Researcher: The surface this antibody Fv covers on the sulfur carrier protein ThiS from Capsulimonas is a hydrophobic patch, edged by charges and running into the C-terminal tail.

The target is: MKIIVNGDERACDEGATIGSFLEGRNLPSKMVVVEYNGEILRRELYGETSLSEGDVLEIVQMMAGG

The starting design is: VH: QVQLQESGPGLVKPSQTLSLSCTVSGGSISEKFVLWSWIRQYPGKGLEWIGYIIGKEQTEYNPSLKSRITISQHTSENQFSLKLNSVTVADTAVYYCARWQLEREGGNAIDIWGQGTMVTVSS VL: QSVLTQPPSASGSPGQSVTISCTGTSSNIGRGFYVSWYQHHPGKAPKLIISENSKRPSGVPDRFSGSKSGNTASLTVSGLQAEDEAEYYCSSYDIDYPIVFGGGTKLTVL

Structure prediction before any mutation:
């Protein structure tokens, strides 16, 4: 299925959660802020929030640096 | 131009709850990817981060204070608040509210500080 | 005390350069997190002078510069002026706290 991440189209597996999507990108949950379809999502909900076709994520790393 | 202003009592008795508000003017508390933060400075000492709120309910607290802190957003007043329970003399400090912009919106740093408000805990 | 270690004081004469260190651990600066620096004149709000290790916000003189290597960040003030007399704080994200500060450095202009 296809979702939008930071303005770009991305493929993800059926049954993926926000948690599993972040794991696949090596992004620990406490190092990011996720806006899920326009709302900041609590970190406790990442593992139980299933992704659907056309979902919109904005993912910001809290400490992006080299 | 965004400005932050702390408000609340300057004197609090031991065992009571310290309550402070921060009013955001020239901008919106609902600005995305902002960590609306509280920091304090002990007399003659350095800064200590207390906690932040982002969005309506995503908070992080300093582990040493976590059991005593509540930070809340009050969208209709364009404010966020700090409650610190069961205060002692050790909580006497200047309290700052602050805007921490994440990389997406700014330099990933605290770009705006309030002027600070002195809170004394004394009998 | 503070998670990030700064010298408690530093001094220099007008026109000299002074460097203030900020040493962390592998849970903060050493993990690659950005460092920011704040200037604090007593009675005023603190002011951001360096973000993202070395970037100067608009209005900050270019005599302020920042760098980072390993666990240590540095703030250098060149061409020292009387108005630079202030307290200086470093800050970083930490995986456990999450936001940490240095203990502050009182810079005196002689």
């Amino acid at each position: 299925m296809k979702i939008i991440v930071n303005g770009d189209e991305r493929a993800c597996d059926e049954g993926a959660t926000i948690g599993s999507f972040l794991e696949g990108r090596n992004l620990p949950s406490k190092m990011v802020v996720v806006e899920y379809n326009g709302e900041i999502l609590r970190r406790e909900l990442y593992g139980e929030t299933s992704l659907s076709e056309g979902d919109v994520l904005e993912i910001v790393q809290m400490m992006a640096g080299g | 131009q965004v400005q932050l202003q702390e408000s609340g009592p300057g004197l609090v008795k031991p065992s009571q709850t310290l309550s402070l508000s921060c009013t955001v003017s020239g901008g919106s508390i609902s600005e995305k990817f902002v960590l609306w933060s509280w920091i304090r400075q002990y007399p003659g000492k350095g800064l200590e981060w207390i906690g932040y709120i982002i969005g309506k309910e995503q908070t992080e607290y300093n582990p040493s204070l976590k059991s005593r802190i509540t930070i809340s957003q009050h969208t209709s007043e364009n404010q966020f608040s700090l409650k610190l329970n069961s205060v002692t003399v050790a909580d006497t400090a200047v309290y700052y509210c602050a805007r921490w912009q994440l990389e997406r919106e700014g330099g990933n740093a605290i770009d705006i500080w309030g002027q600070g408000t002195m809170v004394t805990v004394s009998s | 005390q503070s998670v990030l270690t700064q010298p408690p004081s530093a001094s220099g004469s007008p026109g000299q350069s002074v460097t203030i260190s900020c040493t962390g651990t592998s849970s903060n600066i050493g993990r690659g997190f950005y460092v920011s620096w704040y200037q604090h004149h007593p009675g005023k709000a603190p002011k951001l002078i360096i973000s993202e290790n070395s970037k100067r916000p608009s209005g900050v003189p270019d005599r302020f510069s920042g760098s980072k290597s390993g666990n240590t960040a540095s703030l250098t003030v060149s061409g020292l002026q009387a108005e630079d007399e202030a307290e200086y704080y470093c800050s970083s994200y930490d995986i456990d706290y999450p936001i940490v500060f240095g203990g502050g450095t009182k810079l005196t202009v002689l």

Modeller: All structures and binding effects here are computed predictions, not experimental findings. Binder residues carry HC or LC for heavy or light chain, numbered sequentially along each; unlabelled residues are the target's.

Researcher: The first trial pairs HC p.Ile54Val with HC p.Gln58Leu. The isoleucine touches Val33 and Ile40; the glutamine hydrogen-bonds to Arg43's backbone. Is the variant predicted to bind more strongly?

Modeller: Yes, more strongly in the prediction, and both substitutions carry forward. Valine keeps both contacts, while leucine trades the hydrogen bond for packing against Ile40, Arg42 and Arg43. Broader nonpolar coverage may outweigh lost LC contacts with Lys30 and Met63.

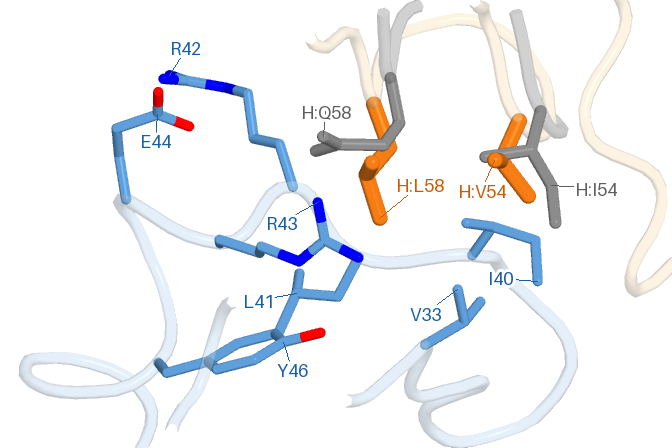
HC p.Ile54Val and HC p.Gln58Leu near Val33, Ile40 and Arg43, with old side chains gray, new ones orange and target residues blue. In every panel, a dashed line is a polar contact in that particular model; only those that persist from model to model count as bonds in the text.

Researcher: What do HC p.Val54Leu and LC p.Tyr34Phe do to the complex's strength? The valine contacts Val33 and Ile40, the tyrosine Met63, Ala64 and Gly65.

Modeller: They are predicted to weaken it greatly. Leucine keeps valine's partners, but phenylalanine loses Met63, and HC Tyr52 and HC Leu58 lose Arg43. The bulkier leucine may displace its neighbours.

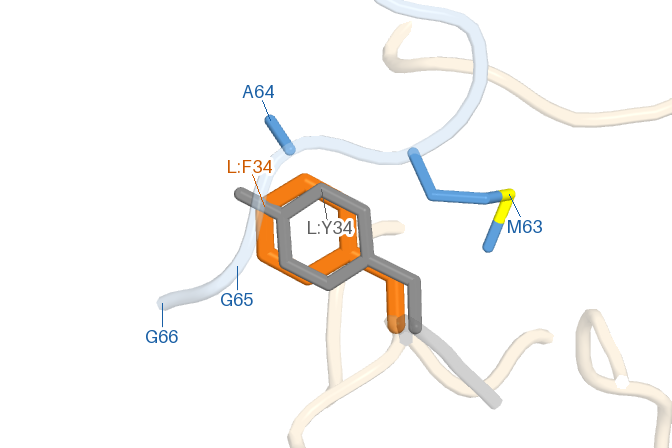
LC p.Tyr34Phe beside Met63, Ala64 and Gly65.

Researcher: Next come HC p.Val54Ile, at the same Val33 and Ile40 contact; HC p.Gly55Gln, where glycine grazes Ile40; and LC p.Gly32Lys, where glycine shares a backbone hydrogen bond with Gly65. Is affinity gained or lost against the best design so far?

Modeller: Much predicted affinity is lost. Glutamine reaches Ile40, but isoleucine keeps only Val33, and lysine merely brushes Ala64, without the backbone bond. Added bulk around Ile40 may fit poorly.

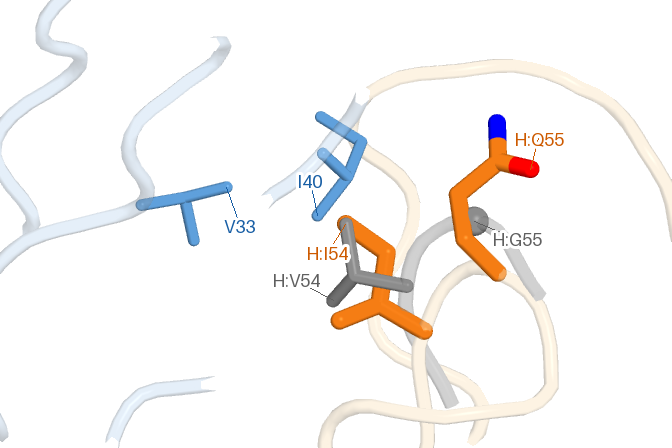
HC p.Val54Ile and HC p.Gly55Gln beside Val33 and Ile40.

Researcher: Tell me what LC p.Gly32Ile and LC p.Tyr93Leu do to affinity. That glycine bonds to Gly65; the tyrosine rests on Met62 and hydrogen-bonds to Lys30's backbone.

Modeller: They raise predicted affinity and are kept. Both new residues meet Met63, and leucine retains Met62, which HC Trp100 and HC Asn108 now also engage. Aliphatic side chains plausibly suit these flexible, nonpolar methionines enough to offset the lost hydrogen bonds.

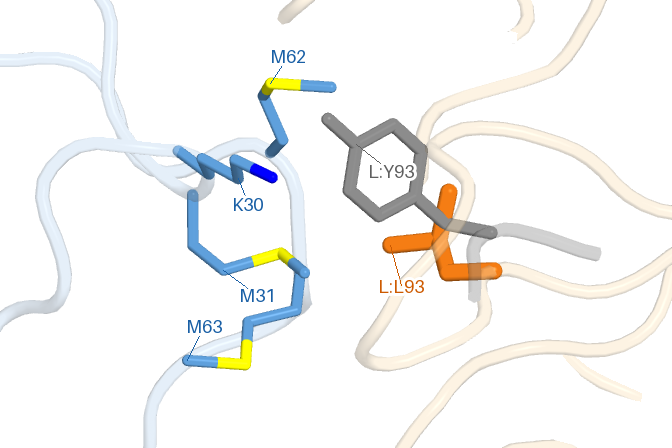
LC p.Tyr93Leu among Lys30, Met62 and Met63.

Researcher: Take HC p.Leu58Tyr, HC p.Glu60Leu and HC p.Arg104Lys. The original leucine covers Ile40 and Arg43, while the glutamate and arginine form salt bridges with Arg43 and Glu58, respectively. Is affinity enhanced?

Modeller: No, predicted affinity is sharply diminished. No reliable binding arrangement emerges, so contacts cannot explain it, though leucine cannot replace glutamate's charge.

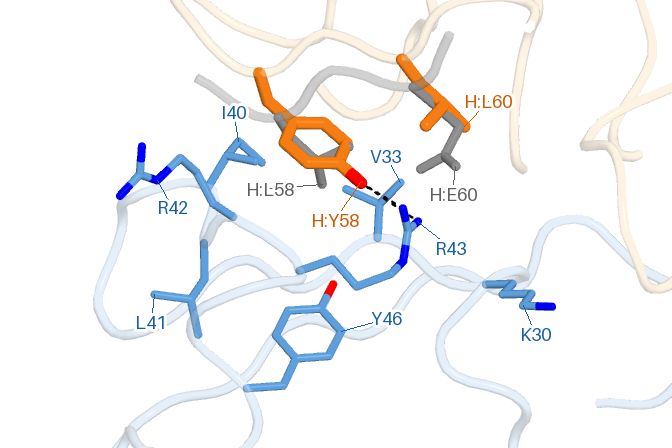
HC p.Leu58Tyr and HC p.Glu60Leu near Ile40 and Arg43.

Researcher: HC p.Glu103Tyr and LC p.Pro98Asn replace residues that only skim Val60 and Met62, respectively. Is this variant worth synthesizing for tighter binding?

Modeller: Probably not; predicted binding looks about unchanged, so neither is kept. Tyrosine settles on Val60 and asparagine grazes Lys30. HC Glu60 gains a salt bridge to Lys30 while LC Phe33 loses Met31, so the changes may cancel.

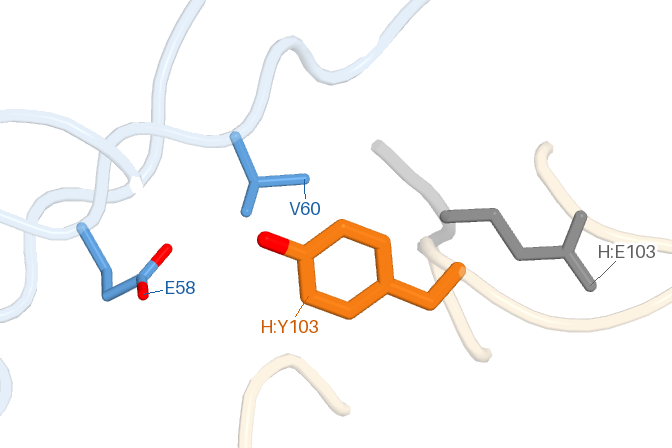
HC p.Glu103Tyr beside Glu58 and Val60.

Researcher: Consider HC p.Phe33Tyr, LC p.Phe33Asn and LC p.Pro98Lys. The HC ring spans Val33, Glu35, Ile40, Glu58 and Val60; the LC ring contacts Met31 and Met63; the proline skims Met62. Is this a stronger binder?

Modeller: No, it is predicted to be far weaker. Tyrosine hydrogen-bonds to Glu35 but packs only against Val60, asparagine just brushes Met63, and lysine finds no lasting partner. Lost hydrophobic packing at both rings is a likely cause.

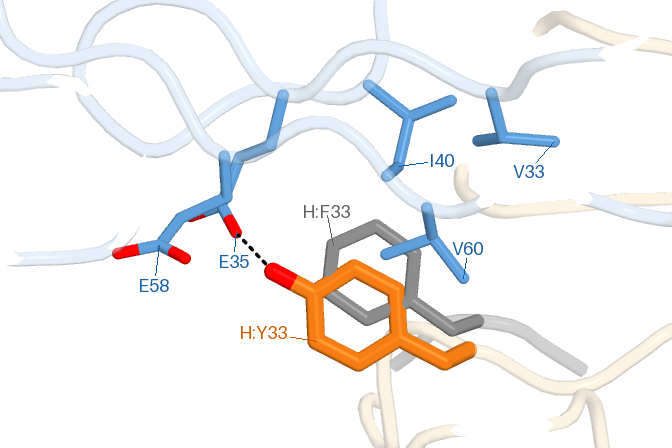
HC p.Phe33Tyr among Val33, Glu35 and Val60.

Researcher: HC p.Phe33Leu replaces that same wide-reaching ring, and LC p.Asp94Val an aspartate grazing Met31. What happens to the complex's strength?

Modeller: The modelled complex weakens. Leucine holds only Val60, and valine still hardly reaches Met31. Hydrophobicity without the ring's breadth seems insufficient.

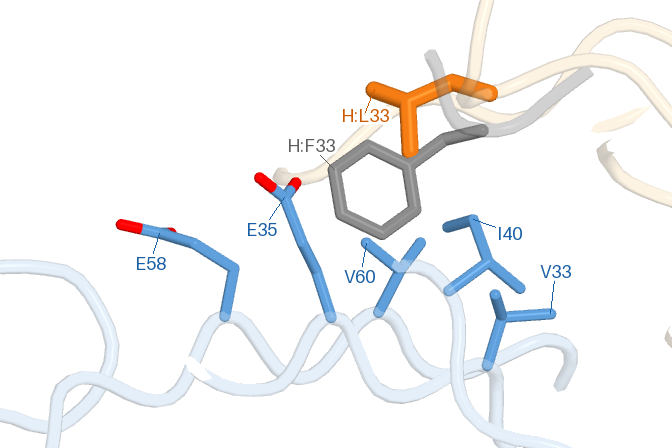
HC p.Phe33Leu among Val33, Ile40 and Val60.

Researcher: HC p.Phe33Val changes that ring again, while HC p.Leu58Phe replaces the leucine on Ile40 and Arg43. Does the variant gain or lose affinity?

Modeller: It loses heavily in the prediction. Its placement is too uncertain to assign contacts, though valine may leave the ring's site underfilled.

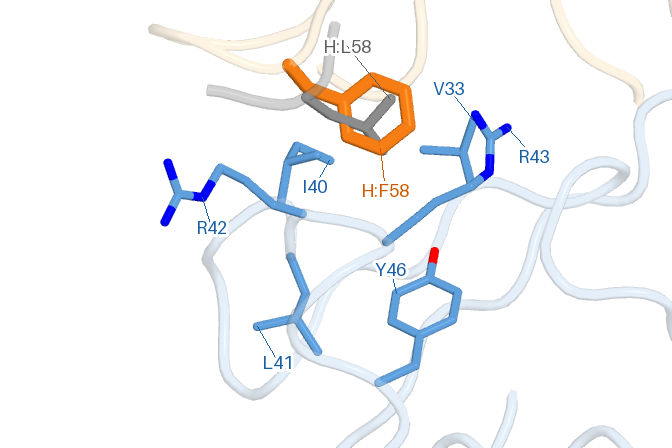
HC p.Leu58Phe near Ile40, Arg42 and Arg43.

Researcher: Tell me how HC p.Val54Ile and LC p.Phe33Val affect affinity. The original valine now touches Ile40, the phenylalanine Met31 and Met63.

Modeller: They lower predicted affinity. Isoleucine adds Val33, but the new valine only grazes Ala64, and LC Ile32 and LC Leu93 lose Met63. The LC ring may organize the packing around that methionine.

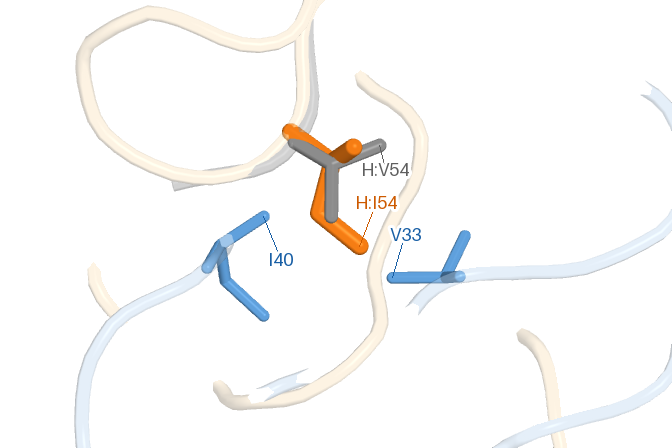
HC p.Val54Ile beside Val33 and Ile40.

Researcher: Now HC p.Glu57Asp, HC p.Asn108Ser and LC p.Tyr34Gln. The glutamate forms a salt bridge with Arg42, the asparagine touches Met62 and bonds to its backbone, and the tyrosine lies against Ala64. Is affinity enhanced over the best design so far?

Modeller: Yes, predicted affinity is enhanced, and all three carry forward. Aspartate keeps the bridge and glutamine keeps Ala64. Serine retains a bond to Met62 and adds one from its own backbone, while HC Gly107 pairs similarly with Met63. This backbone pairing may steady the tail, though no substitution is tested alone.

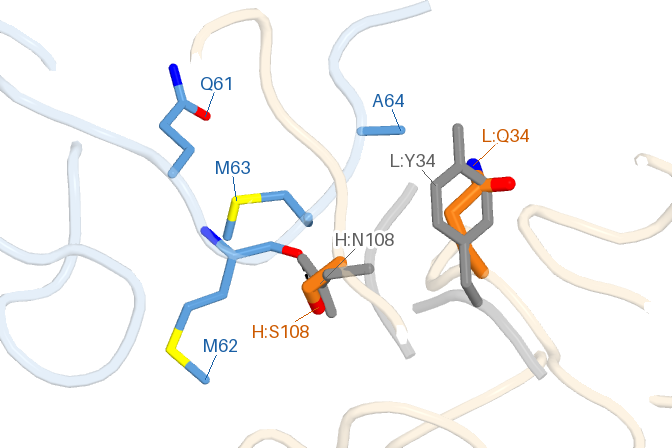
HC p.Asn108Ser and LC p.Tyr34Gln along Gln61 to Ala64.

Researcher: HC p.Val54Ile and HC p.Leu58Gln restore starting residues. The valine currently touches Val33, the leucine Ile40, Arg42 and Arg43. Is that worth synthesizing for tighter binding?

Modeller: No, it is expected to bind worse. Isoleucine adds Ile40 and glutamine regains its bond to Arg43's backbone, but Arg42 packing goes, and HC Phe33 loses Ile40. This mirrors the first trial, suggesting valine and leucine together fit this patch better.

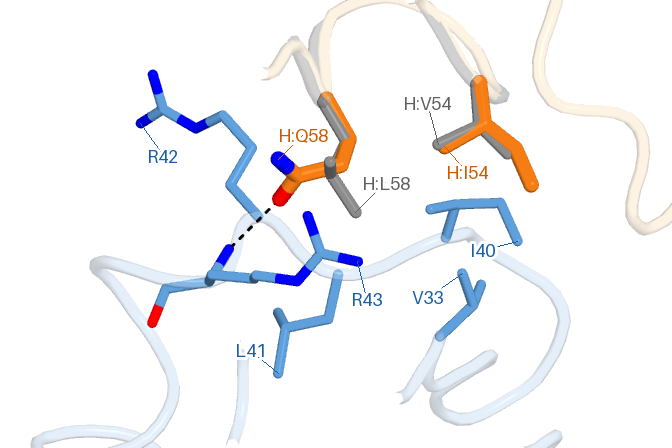
HC p.Val54Ile and HC p.Leu58Gln near Val33, Ile40 and Arg43.

Researcher: HC p.Phe33Gly removes the ring spanning Val33, Ile40 and Val60, and HC p.Leu102Ile changes a leucine touching Val33, Val60 and Met62. Is this variant stronger?

Modeller: No, far weaker by prediction, with no dependable structure of the complex. Glycine probably leaves the hydrophobic patch uncovered, but isoleucine may contribute too.

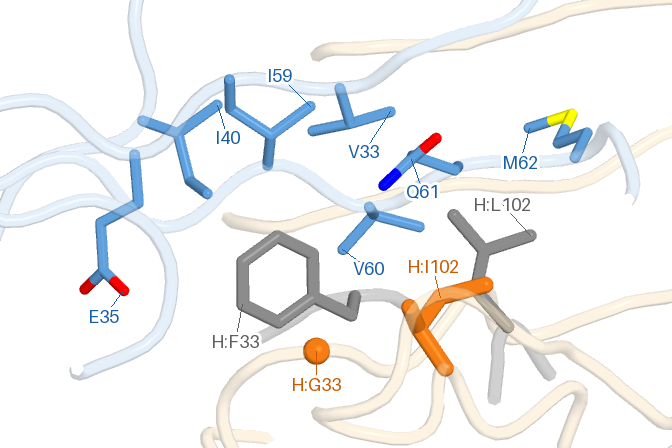
HC p.Phe33Gly and HC p.Leu102Ile near Val33, Val60 and Met62.

Researcher: HC p.Leu102Tyr replaces that same leucine, and HC p.Arg104Leu the arginine paired with Glu58. What do they do to the complex's strength?

Modeller: They greatly weaken the modelled complex. Tyrosine keeps its predecessor's partners and the new leucine meets Val60, but the Glu58 salt bridge disappears, as does the one between HC Lys32 and Glu35. Packing apparently cannot replace those charge pairs.

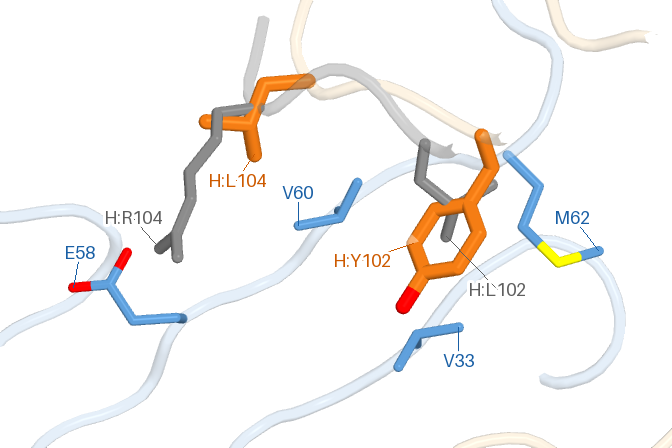
HC p.Leu102Tyr and HC p.Arg104Leu near Glu58, Val60 and Met62.

Researcher: With HC p.Tyr52Arg and HC p.Gly55Phe, is affinity gained or lost? The tyrosine hydrogen-bonds to Arg43, and the glycine skims Ile40.

Modeller: The predicted loss is large, and no trustworthy pose shows why. Arginine might repel Arg43, and phenylalanine might crowd Ile40.

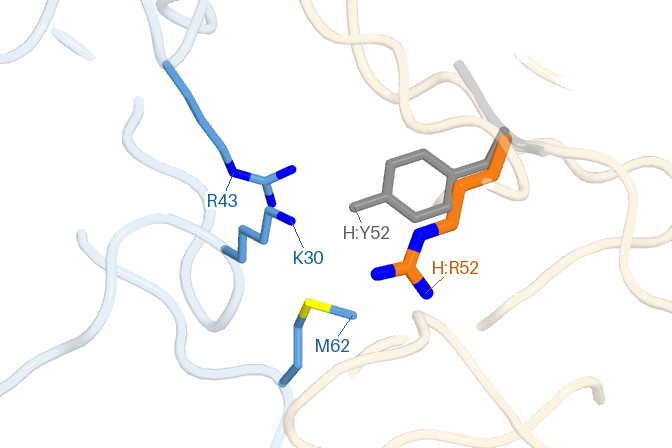
HC p.Tyr52Arg, laid onto the earlier design's pose, near Lys30, Arg43 and Met62.

Researcher: Which design is best overall?

Modeller: The one combining HC p.Ile54Val, HC p.Glu57Asp, HC p.Gln58Leu, HC p.Asn108Ser, LC p.Gly32Ile, LC p.Tyr34Gln and LC p.Tyr93Leu. It is predicted to bind far better than the start, with a confidently modelled interface.

Its sequence is: VH: QVQLQESGPGLVKPSQTLSLSCTVSGGSISEKFVLWSWIRQYPGKGLEWIGYIVGKDLTEYNPSLKSRITISQHTSENQFSLKLNSVTVADTAVYYCARWQLEREGGSAIDIWGQGTMVTVSS VL: QSVLTQPPSASGSPGQSVTISCTGTSSNIGRIFQVSWYQHHPGKAPKLIISENSKRPSGVPDRFSGSKSGNTASLTVSGLQAEDEAEYYCSSLDIDYPIVFGGGTKLTVL

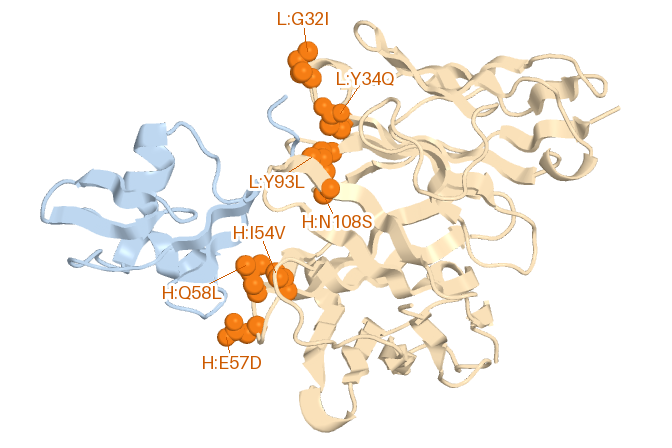
The whole final complex, target pale blue and binder pale orange, with side chains that differ from the start as orange spheres.

Researcher: What does this target want from a binder?

Modeller: The predictions favor a hydrophobic centre: HC Phe33 and HC Leu102 over Val33 and Val60, with compact HC Val54 alongside and HC Leu58 on Ile40. Along the tail, they favor LC Phe33 and LC Leu93 against the methionines, and small residues, HC Gly107 and HC Ser108, pairing backbone to backbone. At the rim, they favor complementary partners: HC Lys32 for Glu35, HC Arg104 for Glu58, HC Asp57 for Arg42, and HC Glu60 and HC Tyr52 for Arg43.

Because the substitutions come in groups, individual roles remain inferences. Still, the predictions argue against replacing either of those phenylalanines, adding bulk at HC positions 54 and 55, or trading the rim's salt bridges for nonpolar side chains.